The binder covers a surface of a DUF1330 domain-containing protein, from the Bacteroidota/Chlorobiota group, where exposed strands run between helices and loops. The binder is an antibody Fv, numbered sequentially along each chain. All structures and binding outcomes described here are computed rather than measured.

Target: MIYWTQLIYVREGQEEVFHQFEDVVIPLIETYNGRLLFRIRPTEDSYIGQPIEKPYEVHLVEFDTEQDFIAFSHDESRKQFLPLKEQSVETSILIQGVRL

Starting design: VH: QVQLQQSGGGSVKPGGSLKLSCSASGFNIFQNRMSWVRQTPEKRLEWVASMFELESEYYPDTVKGRFTISRDTVKNIVYLQMSSLRSEDTAMYYCVRKLFYLDYWGQGTTVTVSS VL: DVLLTQTPLSLPVSLGEQASISCRSSQSLLLSGGVAYLEWYLQKPGQSPKLLIYKASKRASGVPDRFSGSGSGTDFTLKISRVEAEDLGIYYCFQNNYGPKTFGGGTKLEIK

Computed backbone of the complex, before any changes:
């Protein structure tokens, strides 16, 4: 099992474009032996401390293997929607982990 | 600490190919936006490729189909494969890492395309 | 493509003077949230470019407060309140509102 935590920073005013991107690519995770374990969109009241900039969304994703994740990342239909990601996502932090 | 060490430049004739390398230390290239930016002899800066986390590759039309950004996450190296080179591609090529608004530029690698 | 036009191309100044550099965009750099993703870079002689200003007006970490950015839409300005010798080099604006990402042509800041 490979785990990915993603902190996603969306450009101000481009949230709907980001949702369009998510609507297309999140369902692809399951076709590559992956699972979106949780997805939260924190509000201003969700933050107790602020040591880093506030992400727009936080995802936790699981893949059976690293090869499954690599295959997902190279999906040709996902590539068609990368312009939506470029338009809407300012940056992200992507952290790989394993369950001990 | 963050360092970007570049190599692989040189002189080629029009139509030739080169592969530029950018070795990173102090951070994981997979978790960062990595870009190639070139500076022409006239000191103009041009963005030519970006790669971001999930193998998301971006190119301007001027180099699309001729340039390919890639990486080796084991060796922590970013590459720029350049093919069908033209005299207009003559430039200093910089490898760039950006996380939020902290940017790091490599020392630059010169590519010369001439007859 | 978004064309960024910088003026002047060369700006001779005396140390301690104020300097002002203009960047004009061929298209409005205004997302629906009112934020311009416009950046300013300085390339000192013999060095790689370094980020000074992002989102039109925010200073990058470690950048002195004598640097300020302003503007919106199509017109952007970088000001240096008191020029120091370490400020010499070529200044570039850069937009990341619309693909492809583009730089301005540069403004060389030099001593009279």
């Amino acid at each position: 099992m490979i785990y990915w935590t993603q902190l996603i920073y969306v450009r101000e005013g481009q949230e709907e474009v980001f949702h369009q991107f998510e609507d297309v690519v999140i369902p692809l995770i399951e076709t590559y032996n992956g699972r979106l374990l949780f997805r939260i969109r924190p509000t201003e009241d969700s933050y107790i401390g602020q040591p880093i900039e506030k992400p727009y969304e936080v995802h936790l994703v699981e893949f059976d293997t690293e090869q499954d994740f690599i295959a997902f990342s190279h999906d040709e239909s996902r590539k068609q929607f990368l312009p939506l990601k470029e338009q809407s996502v300012e940056t992200s932090i992507l952290i790989q982990g394993v369950r001990l | 600490q963050v360092q970007l060490q570049q190599s692989g430049g040189g002189s080629v004739k029009p139509g030739g190919s080169l592969k530029l390398s950018c070795s990173a230390s102090g951070f994981n290239i997979f978790q960062n936006r990595m870009s190639w930016v070139r500076q022409t002899p006239e000191k103009r800066l041009e963005w030519v490729a970006s790669m971001f986390e999930l193998e998301s590759e971006y190119y301007p039309d001027t180099v699309k189909g001729r340039f390919t950004i890639s990486r080796d996450t084991v060796k922590n190296i970013v590459y720029l494969q350049m093919s069908s080179l033209r005299s207009e591609d003559t430039a200093m090529y910089y490898c760039v890492r950006k996380l939020f608004y902290l940017d790091y530029w490599g020392q630059g690698t010169t590519v010369t395309v001439s007859s | 493509d978004v064309l960024l036009t910088q003026t002047p191309l060369s700006l001779p100044v005396s140390l301690g003077e104020q300097a002002s550099i203009s960047c004009r965009s061929s298209q409005s750099l205004l997302l629906s949230g009112g934020v311009a993703y416009l950046e300013w870079y300085l390339q000192k002689p013999g060095q790689s470019p370094k980020l000074l200003i992002y989102k039109a007006s925010k200073r990058a970490s470690g950048v002195p407060d004598r640097f300020s950015g302003s503007g919106s839409g199509t017109d952007f300005t970088l000001k240096i309140s008191r020029v120091e010798a370490e400020d010499l080099g070529i200044y570039y604006c850069f937009q990341n509102n619309y693909g492809p990402k583009t730089f301005g042509g540069g403004t060389k800041l030099e001593i009279k």

At the outset, heavy CDR-H2 spans the target's strands and helices, CDR-H1 and CDR-H3 rest on the strands, and light CDR-L1 meets the loop from Arg11 to Gln14. Binder residues are labelled heavy or light, and unlabelled residues belong to the target. The starting design is the first lead.

## Trial 1: Heavy L99H, light G34S

Neither heavy Leu99 in CDR-H3 nor light Gly34 in CDR-L1 has a lasting target contact. With both replaced, computed binding goes up, and this design becomes the current lead. Light Ser34 grazes Glu12 and Gly13, while heavy His99 makes no persistent contact. Heavy Arg33 gains hydrogen bonds to the Val89 and Glu90 backbone, although light CDR-L1 loses its contacts with Gln14 and the Gly13 backbone. The benefit may be indirect and cannot be assigned to either substitution.

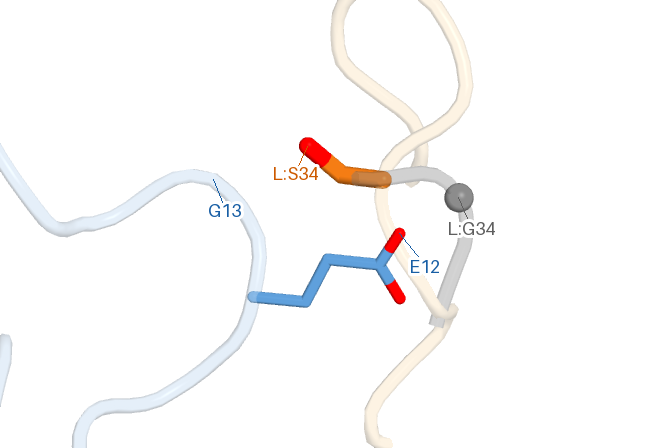
Light G34S beside Glu12 and Gly13, with the old side chain gray, the new one orange and target residues blue. Throughout, dashed lines are the polar contacts of just the one model drawn; some don't hold up in repeat predictions, and the text doesn't count them.

## Trial 2: Heavy S56R and F100Y, light G99Y

Heavy Ser56 lies against Leu82 and hydrogen-bonds to Lys85, heavy Phe100 rests on Tyr9 and Thr91, and light Gly99 has no regular partner. The predicted effect is neutral, so the lead stays. In a shifted pose, heavy Tyr100 adds packing with Ile52 and Ile93 and hydrogen bonds to Glu53, Thr91 and Ser92. Heavy Arg56 only brushes Glu86, and light Tyr99 finds no partner. Gains and losses may cancel.

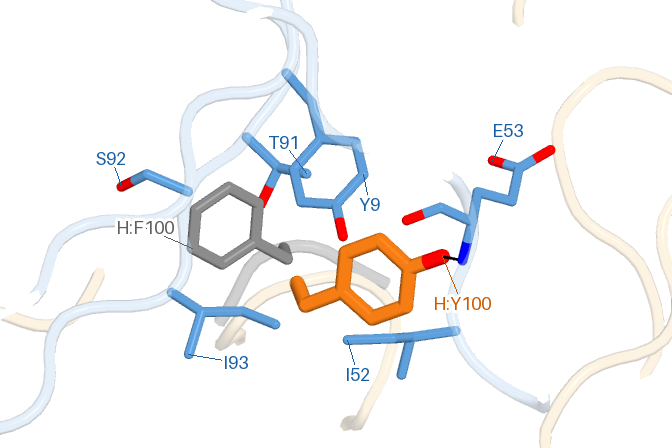
Heavy F100Y with Tyr9, Ile52, Glu53 and Thr91 to Ile93, the old binder overlaid on the new pose.

## Trial 3: Heavy F30K

Heavy Phe30 in CDR-H1 sits against Trp4 and Leu94. Lysine here brings a predicted loss and is dropped. It still touches Trp4, and adds a salt bridge to Glu66 and a hydrogen bond to Gln96. However, the Leu94 contact disappears, as do bonds from heavy Gln31 and Arg33 to the target backbone. Exposed polar contacts probably compensate poorly for these losses.

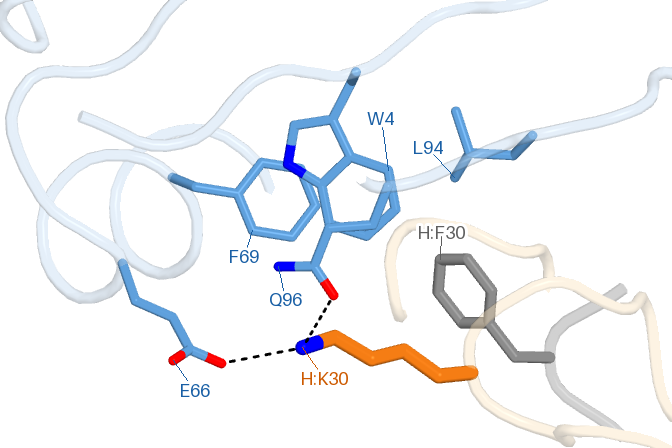
Heavy F30K among Trp4, Glu66, Phe69, Leu94 and Gln96.

## Trial 4: Heavy Y101K

Heavy Tyr101 lies against Glu90 and hydrogen-bonds to it. The lysine variant ranks about level with the current lead and is not kept. Despite the nearby acid, heavy Lys101 forms no lasting contact, which suggests that the tyrosine contributes little.

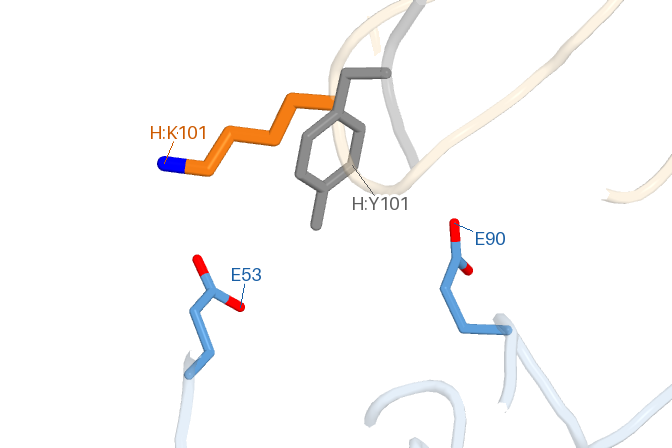
Heavy Y101K near Glu53 and Glu90.

## Trial 5: Heavy R33M

Heavy Arg33 forms a salt bridge with Glu86 and hydrogen bonds to the Val89 and Glu90 backbone. Computed binding is essentially unchanged with methionine, and the lead stands. Heavy Met33 makes no regular contact, while heavy Phe52 gains packing with Val89. The arginine seems dispensable, perhaps because its bonds barely repay the cost of taking a charge out of water.

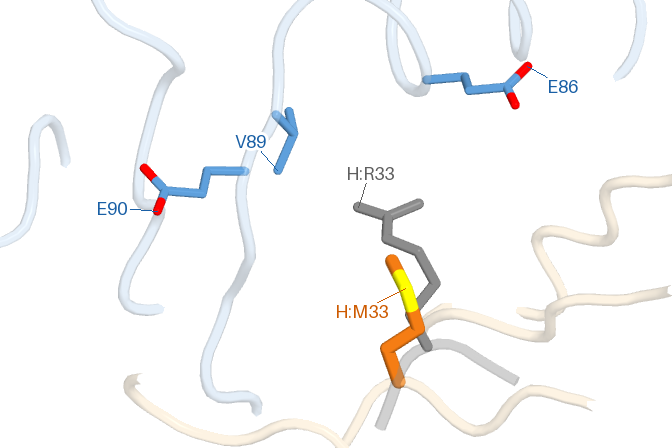
Heavy R33M near Glu86, Val89 and Glu90.

## Trial 6: Heavy F30W and Y58G, light Y37R

Heavy Phe30 touches Trp4 and Leu94, and heavy Tyr58 covers Pro83 and Glu86. Light Tyr37 lies along Arg11 and hydrogen-bonds to the Glu12 backbone. The modelled interaction gets much weaker, and the variant is discarded. Its pose is too uncertain to read contacts from. Losing the tyrosine rings, or putting a positive charge beside Arg11, could be responsible.

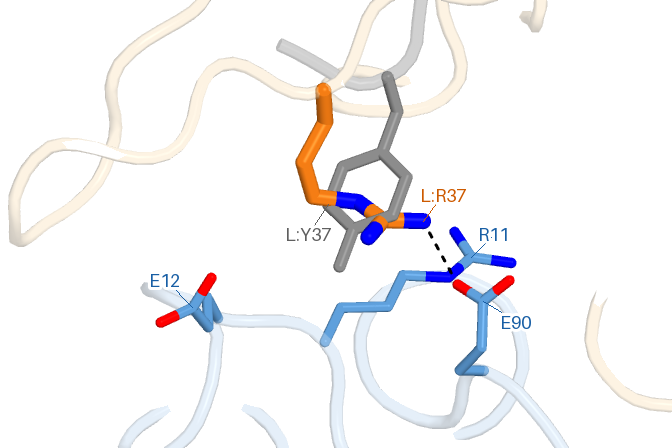
Light Y37R with Arg11, Glu12 and Glu90.

## Trial 7: Heavy F30K, light V35T

Heavy Phe30, over Trp4 and Leu94, is replaced together with light Val35, which rests on Glu12. The pair ranks lower and is set aside. Light Thr35 keeps that packing and hydrogen-bonds to Glu12. Heavy Lys30 again reaches Glu66, but now touches neither Trp4 nor Leu94. Since F30K alone also gives a predicted loss, it is the likelier cause.

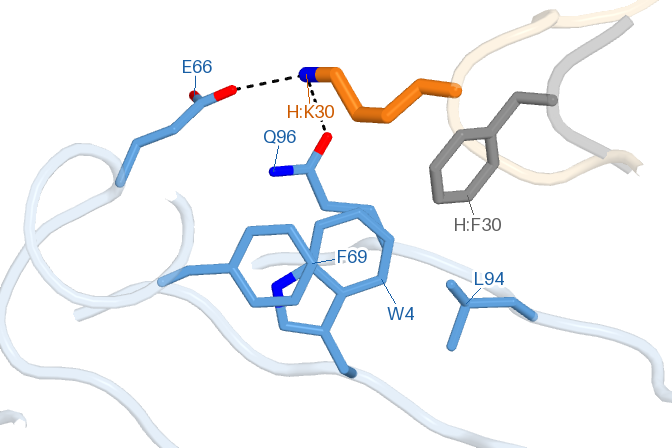
Heavy F30K with Trp4, Glu66, Phe69, Leu94 and Gln96.

## Trial 8: Heavy Y58F, light S34V and Y37L

Heavy Tyr58 contacts Pro83 and Glu86, light Ser34 skims Glu12 and Gly13, and light Tyr37 engages Arg11 and the Glu12 backbone. A large predicted loss leaves the current lead in place. No reliable pose emerges. Each substitution removes a hydroxyl beside a polar surface, and light Leu37 could not reproduce the tyrosine's side-chain hydrogen bonding, but the effects cannot be separated.

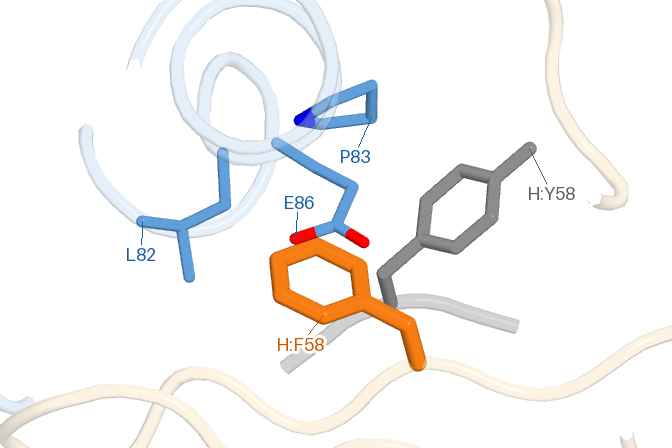
Heavy Y58F near Leu82, Pro83 and Glu86.

## Trial 9: Heavy E53R, light S34N

Heavy Glu53 hydrogen-bonds to Gln6 and Ser92, pairs with Lys85 and leans on Leu94, whereas light Ser34 just reaches Glu12 and Gly13. Computed binding goes down sharply, and neither substitution is retained. The binder cannot be placed with confidence. Charge reversal is the main suspect, since arginine would repel Lys85, though light Asn34 may contribute.

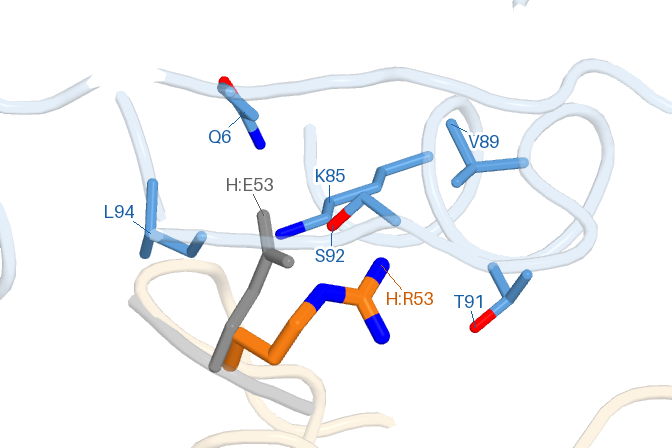
Heavy E53R overlaid on the earlier pose, with Gln6, Lys85, Val89, Thr91, Ser92 and Leu94.

## Trial 10: Heavy E57D, light Y37I and N96L

Heavy Glu57 grazes Leu82. Light Tyr37 contacts Arg11 and the Glu12 backbone, and the backbone of light Asn96 hydrogen-bonds to Arg11. The predicted effect is negative, so the lead is unchanged. The pose is again uncertain. Aliphatic side chains may suit this charged loop poorly, although the heavy substitution cannot be excluded.

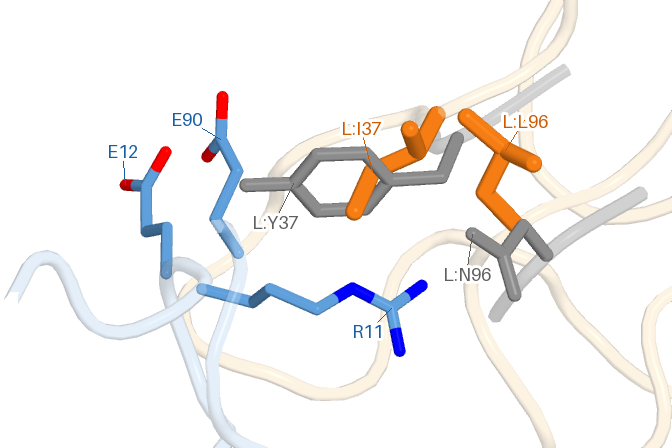
Light Y37I and N96L overlaid on the earlier pose, with Arg11, Glu12 and Glu90.

## Trial 11: Light G99L

Light Gly99 in CDR-L3 has no persistent contact with the target. With leucine, the modelled interaction gets stronger, and this becomes the current lead. Light Leu99 settles against Pro83, Glu86 and Gln87, and heavy Trp47 also meets Glu86, while heavy Tyr101 loses its hydrogen bond to Glu90. Leucine probably fills empty space beside the helix, where even polar residues offer carbon atoms for packing. Tyrosine, tried alongside other substitutions in trial 2, did not engage this spot.

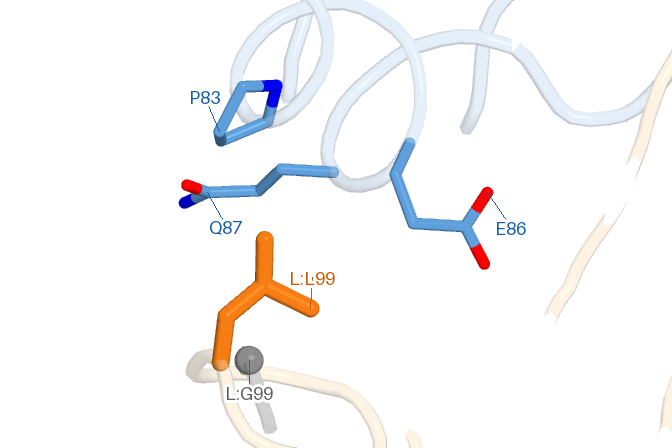
Light G99L beside Pro83, Glu86 and Gln87.

## Trial 12: Heavy Q31K and Y101R

Heavy Gln31 touches Leu94 and hydrogen-bonds to its backbone, while heavy Tyr101 now only brushes Glu90. This variant ranks lower and is not carried forward. Heavy Arg101 forms a salt bridge with the target's Glu53, but heavy Lys31 has no stable partner. Given the earlier tolerance of heavy Y101K, releasing Leu94 is the more plausible cost.

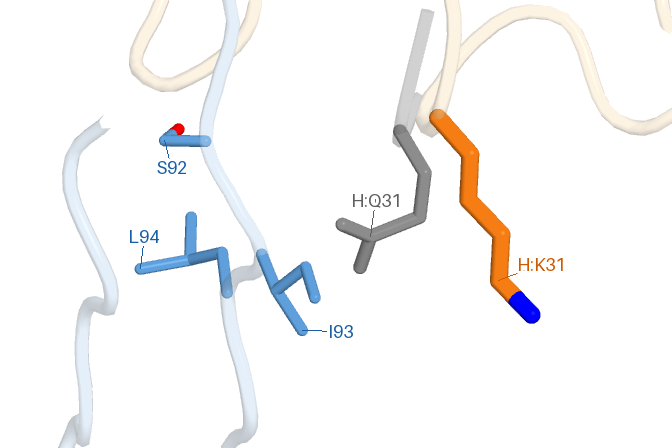
Heavy Q31K near Ser92, Ile93 and Leu94.

## Trial 13: Heavy R33F, F52D and L54F

Heavy Arg33 bonds to Glu86 and the Val89 and Glu90 backbone, and heavy Phe52 lies over Lys85, Thr91 and Ser92. Heavy Leu54 touches Phe69 and Leu94, with a backbone hydrogen bond to Arg78. The result is a large predicted gain, and all three substitutions enter the current lead.

Heavy Phe54 spreads across Gln6, Phe69, Ser73, Arg78 and Leu94, heavy Asp52 forms a salt bridge with Lys85, and heavy Phe33 grazes Lys85 and Ser92. Heavy Lys98 and His99 gain hydrogen bonds to Glu90 and Thr91, respectively, though heavy Phe30 leaves Leu94. Fuller packing between helix and strand and better charge matching at Lys85 are plausible reasons, but no substitution is isolated.

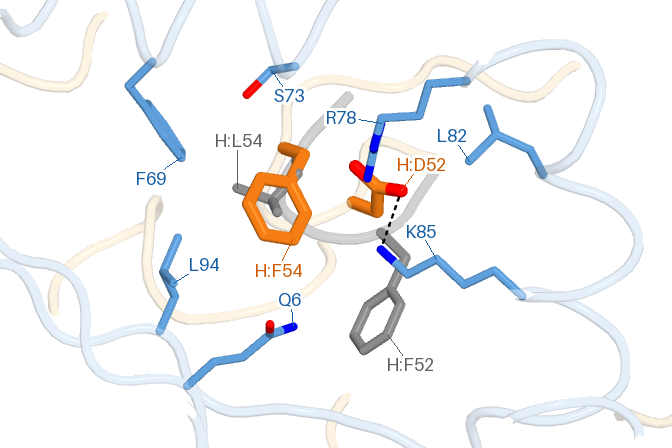
Heavy L54F and F52D with Gln6, Phe69, Ser73, Arg78, Leu82, Lys85 and Leu94.

## Trial 14: Heavy Q31I and Y58L

Heavy Gln31 now shares a backbone-to-backbone hydrogen bond with Leu94, and heavy Tyr58 lightly touches Leu82 and Glu86. Computed binding goes down, and the lead holds. Heavy Ile31 rests against Leu94 without that bond, heavy Leu58 meets Glu86, and heavy His99 loses a hydrogen bond to Thr91. The branched isoleucine may disturb the loop's fit to the strand.

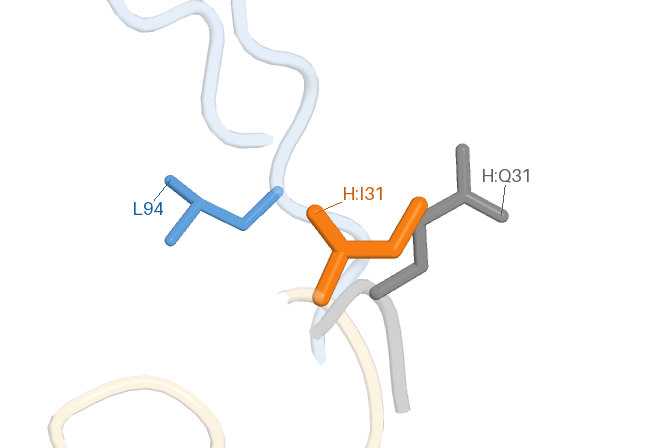
Heavy Q31I beside Leu94.

## Trial 15: Heavy Q31I and F54L, light N97V

Heavy Gln31 pairs with the Leu94 backbone, heavy Phe54 spans Gln6, Phe69, Ser73, Arg78 and Leu94, and light Asn97 skims Arg11. The modelled interaction gets weaker, so the substitutions are dropped. Heavy Leu54 retains only Phe69 and Arg78, heavy Ile31 again trades the backbone bond for packing, and light Val97 grazes Arg11 and Glu86. The smaller footprint is consistent with a preference for phenylalanine, but Q31I could also explain the result.

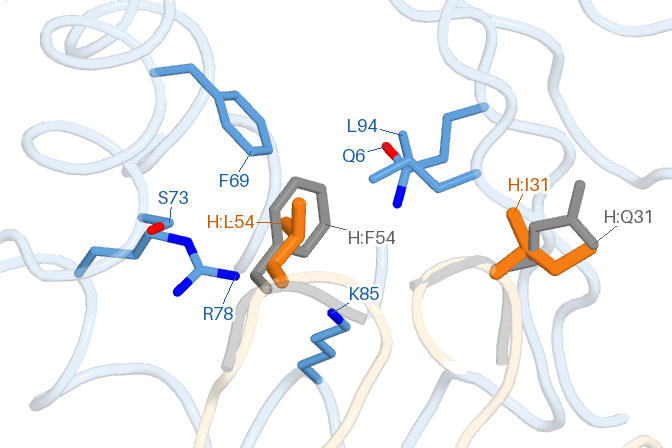
Heavy F54L and Q31I with Gln6, Phe69, Ser73, Arg78, Lys85 and Leu94.

## Trial 16: Heavy Q31I and F33Y, light V35T

Heavy Gln31 bonds to the Leu94 backbone, heavy Phe33 brushes Lys85 and Ser92, and light Val35 meets Glu12 through packing and a backbone hydrogen bond. The predicted effect is strongly negative, and the lead is retained. Light Thr35 adds a hydrogen bond to Glu12, but heavy Ile31 loses touch with the target and heavy Tyr33 only grazes Glu86. Heavy Asp52 now sits near the like-charged Glu86, which light Leu99 no longer contacts. The added tyrosine hydroxyl may upset this region, though its role is not isolated.

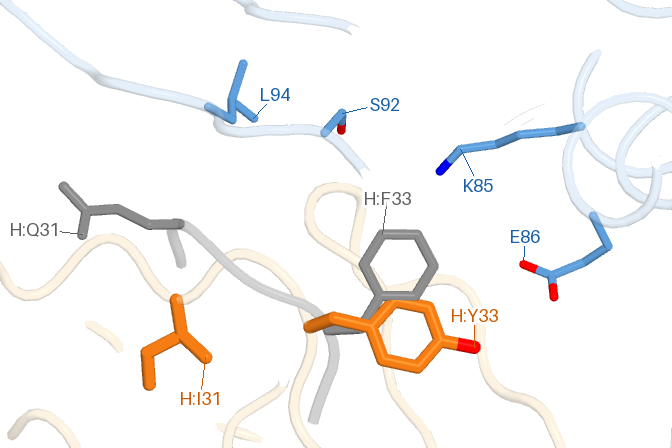
Heavy Q31I and F33Y with Lys85, Glu86, Ser92 and Leu94.

## What the target asks of a binder

The best design is that of trial 13, which ranks far higher than the start and has a confidently predicted interface. It carries heavy R33F, F52D, L54F and L99H, and light G34S and G99L.

Final design: VH: QVQLQQSGGGSVKPGGSLKLSCSASGFNIFQNFMSWVRQTPEKRLEWVASMDEFESEYYPDTVKGRFTISRDTVKNIVYLQMSSLRSEDTAMYYCVRKHFYLDYWGQGTTVTVSS VL: DVLLTQTPLSLPVSLGEQASISCRSSQSLLLSGSVAYLEWYLQKPGQSPKLLIYKASKRASGVPDRFSGSGSGTDFTLKISRVEAEDLGIYYCFQNNYLPKTFGGGTKLEIK

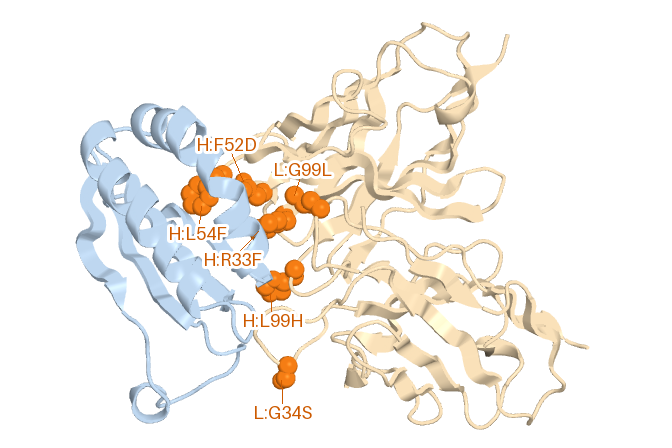
The final complex, with the target pale blue, the binder pale orange and side chains that differ from the start as orange spheres.

The predictions favor a CDR-H2 with acids at heavy 52 and 53 facing Lys85, and an aromatic ring at heavy 54 between Phe69 and Leu94. Along the strands, the preferred design has heavy Gln31 paired with the Leu94 backbone, heavy His99 hydrogen-bonded to Thr91, and heavy Phe100 against Tyr9. Light Tyr37 lies along Arg11 and bonds to the Glu12 backbone, light Lys55 pairs with Glu90, and leucine at light 99 supplies packing against Glu86. Of the retained substitutions, only that leucine is tested alone.

The predictions disfavor lysine at heavy 30. Less directly, because these changes come in combinations, they argue against a positive charge at heavy 53, a hydroxyl on heavy Phe33, and replacing heavy Gln31, heavy Tyr58 or light Tyr37. Heavy 101 appears more tolerant. A new salt bridge at the rim does not ensure a predicted gain, especially when packing or backbone hydrogen bonds are lost along the way.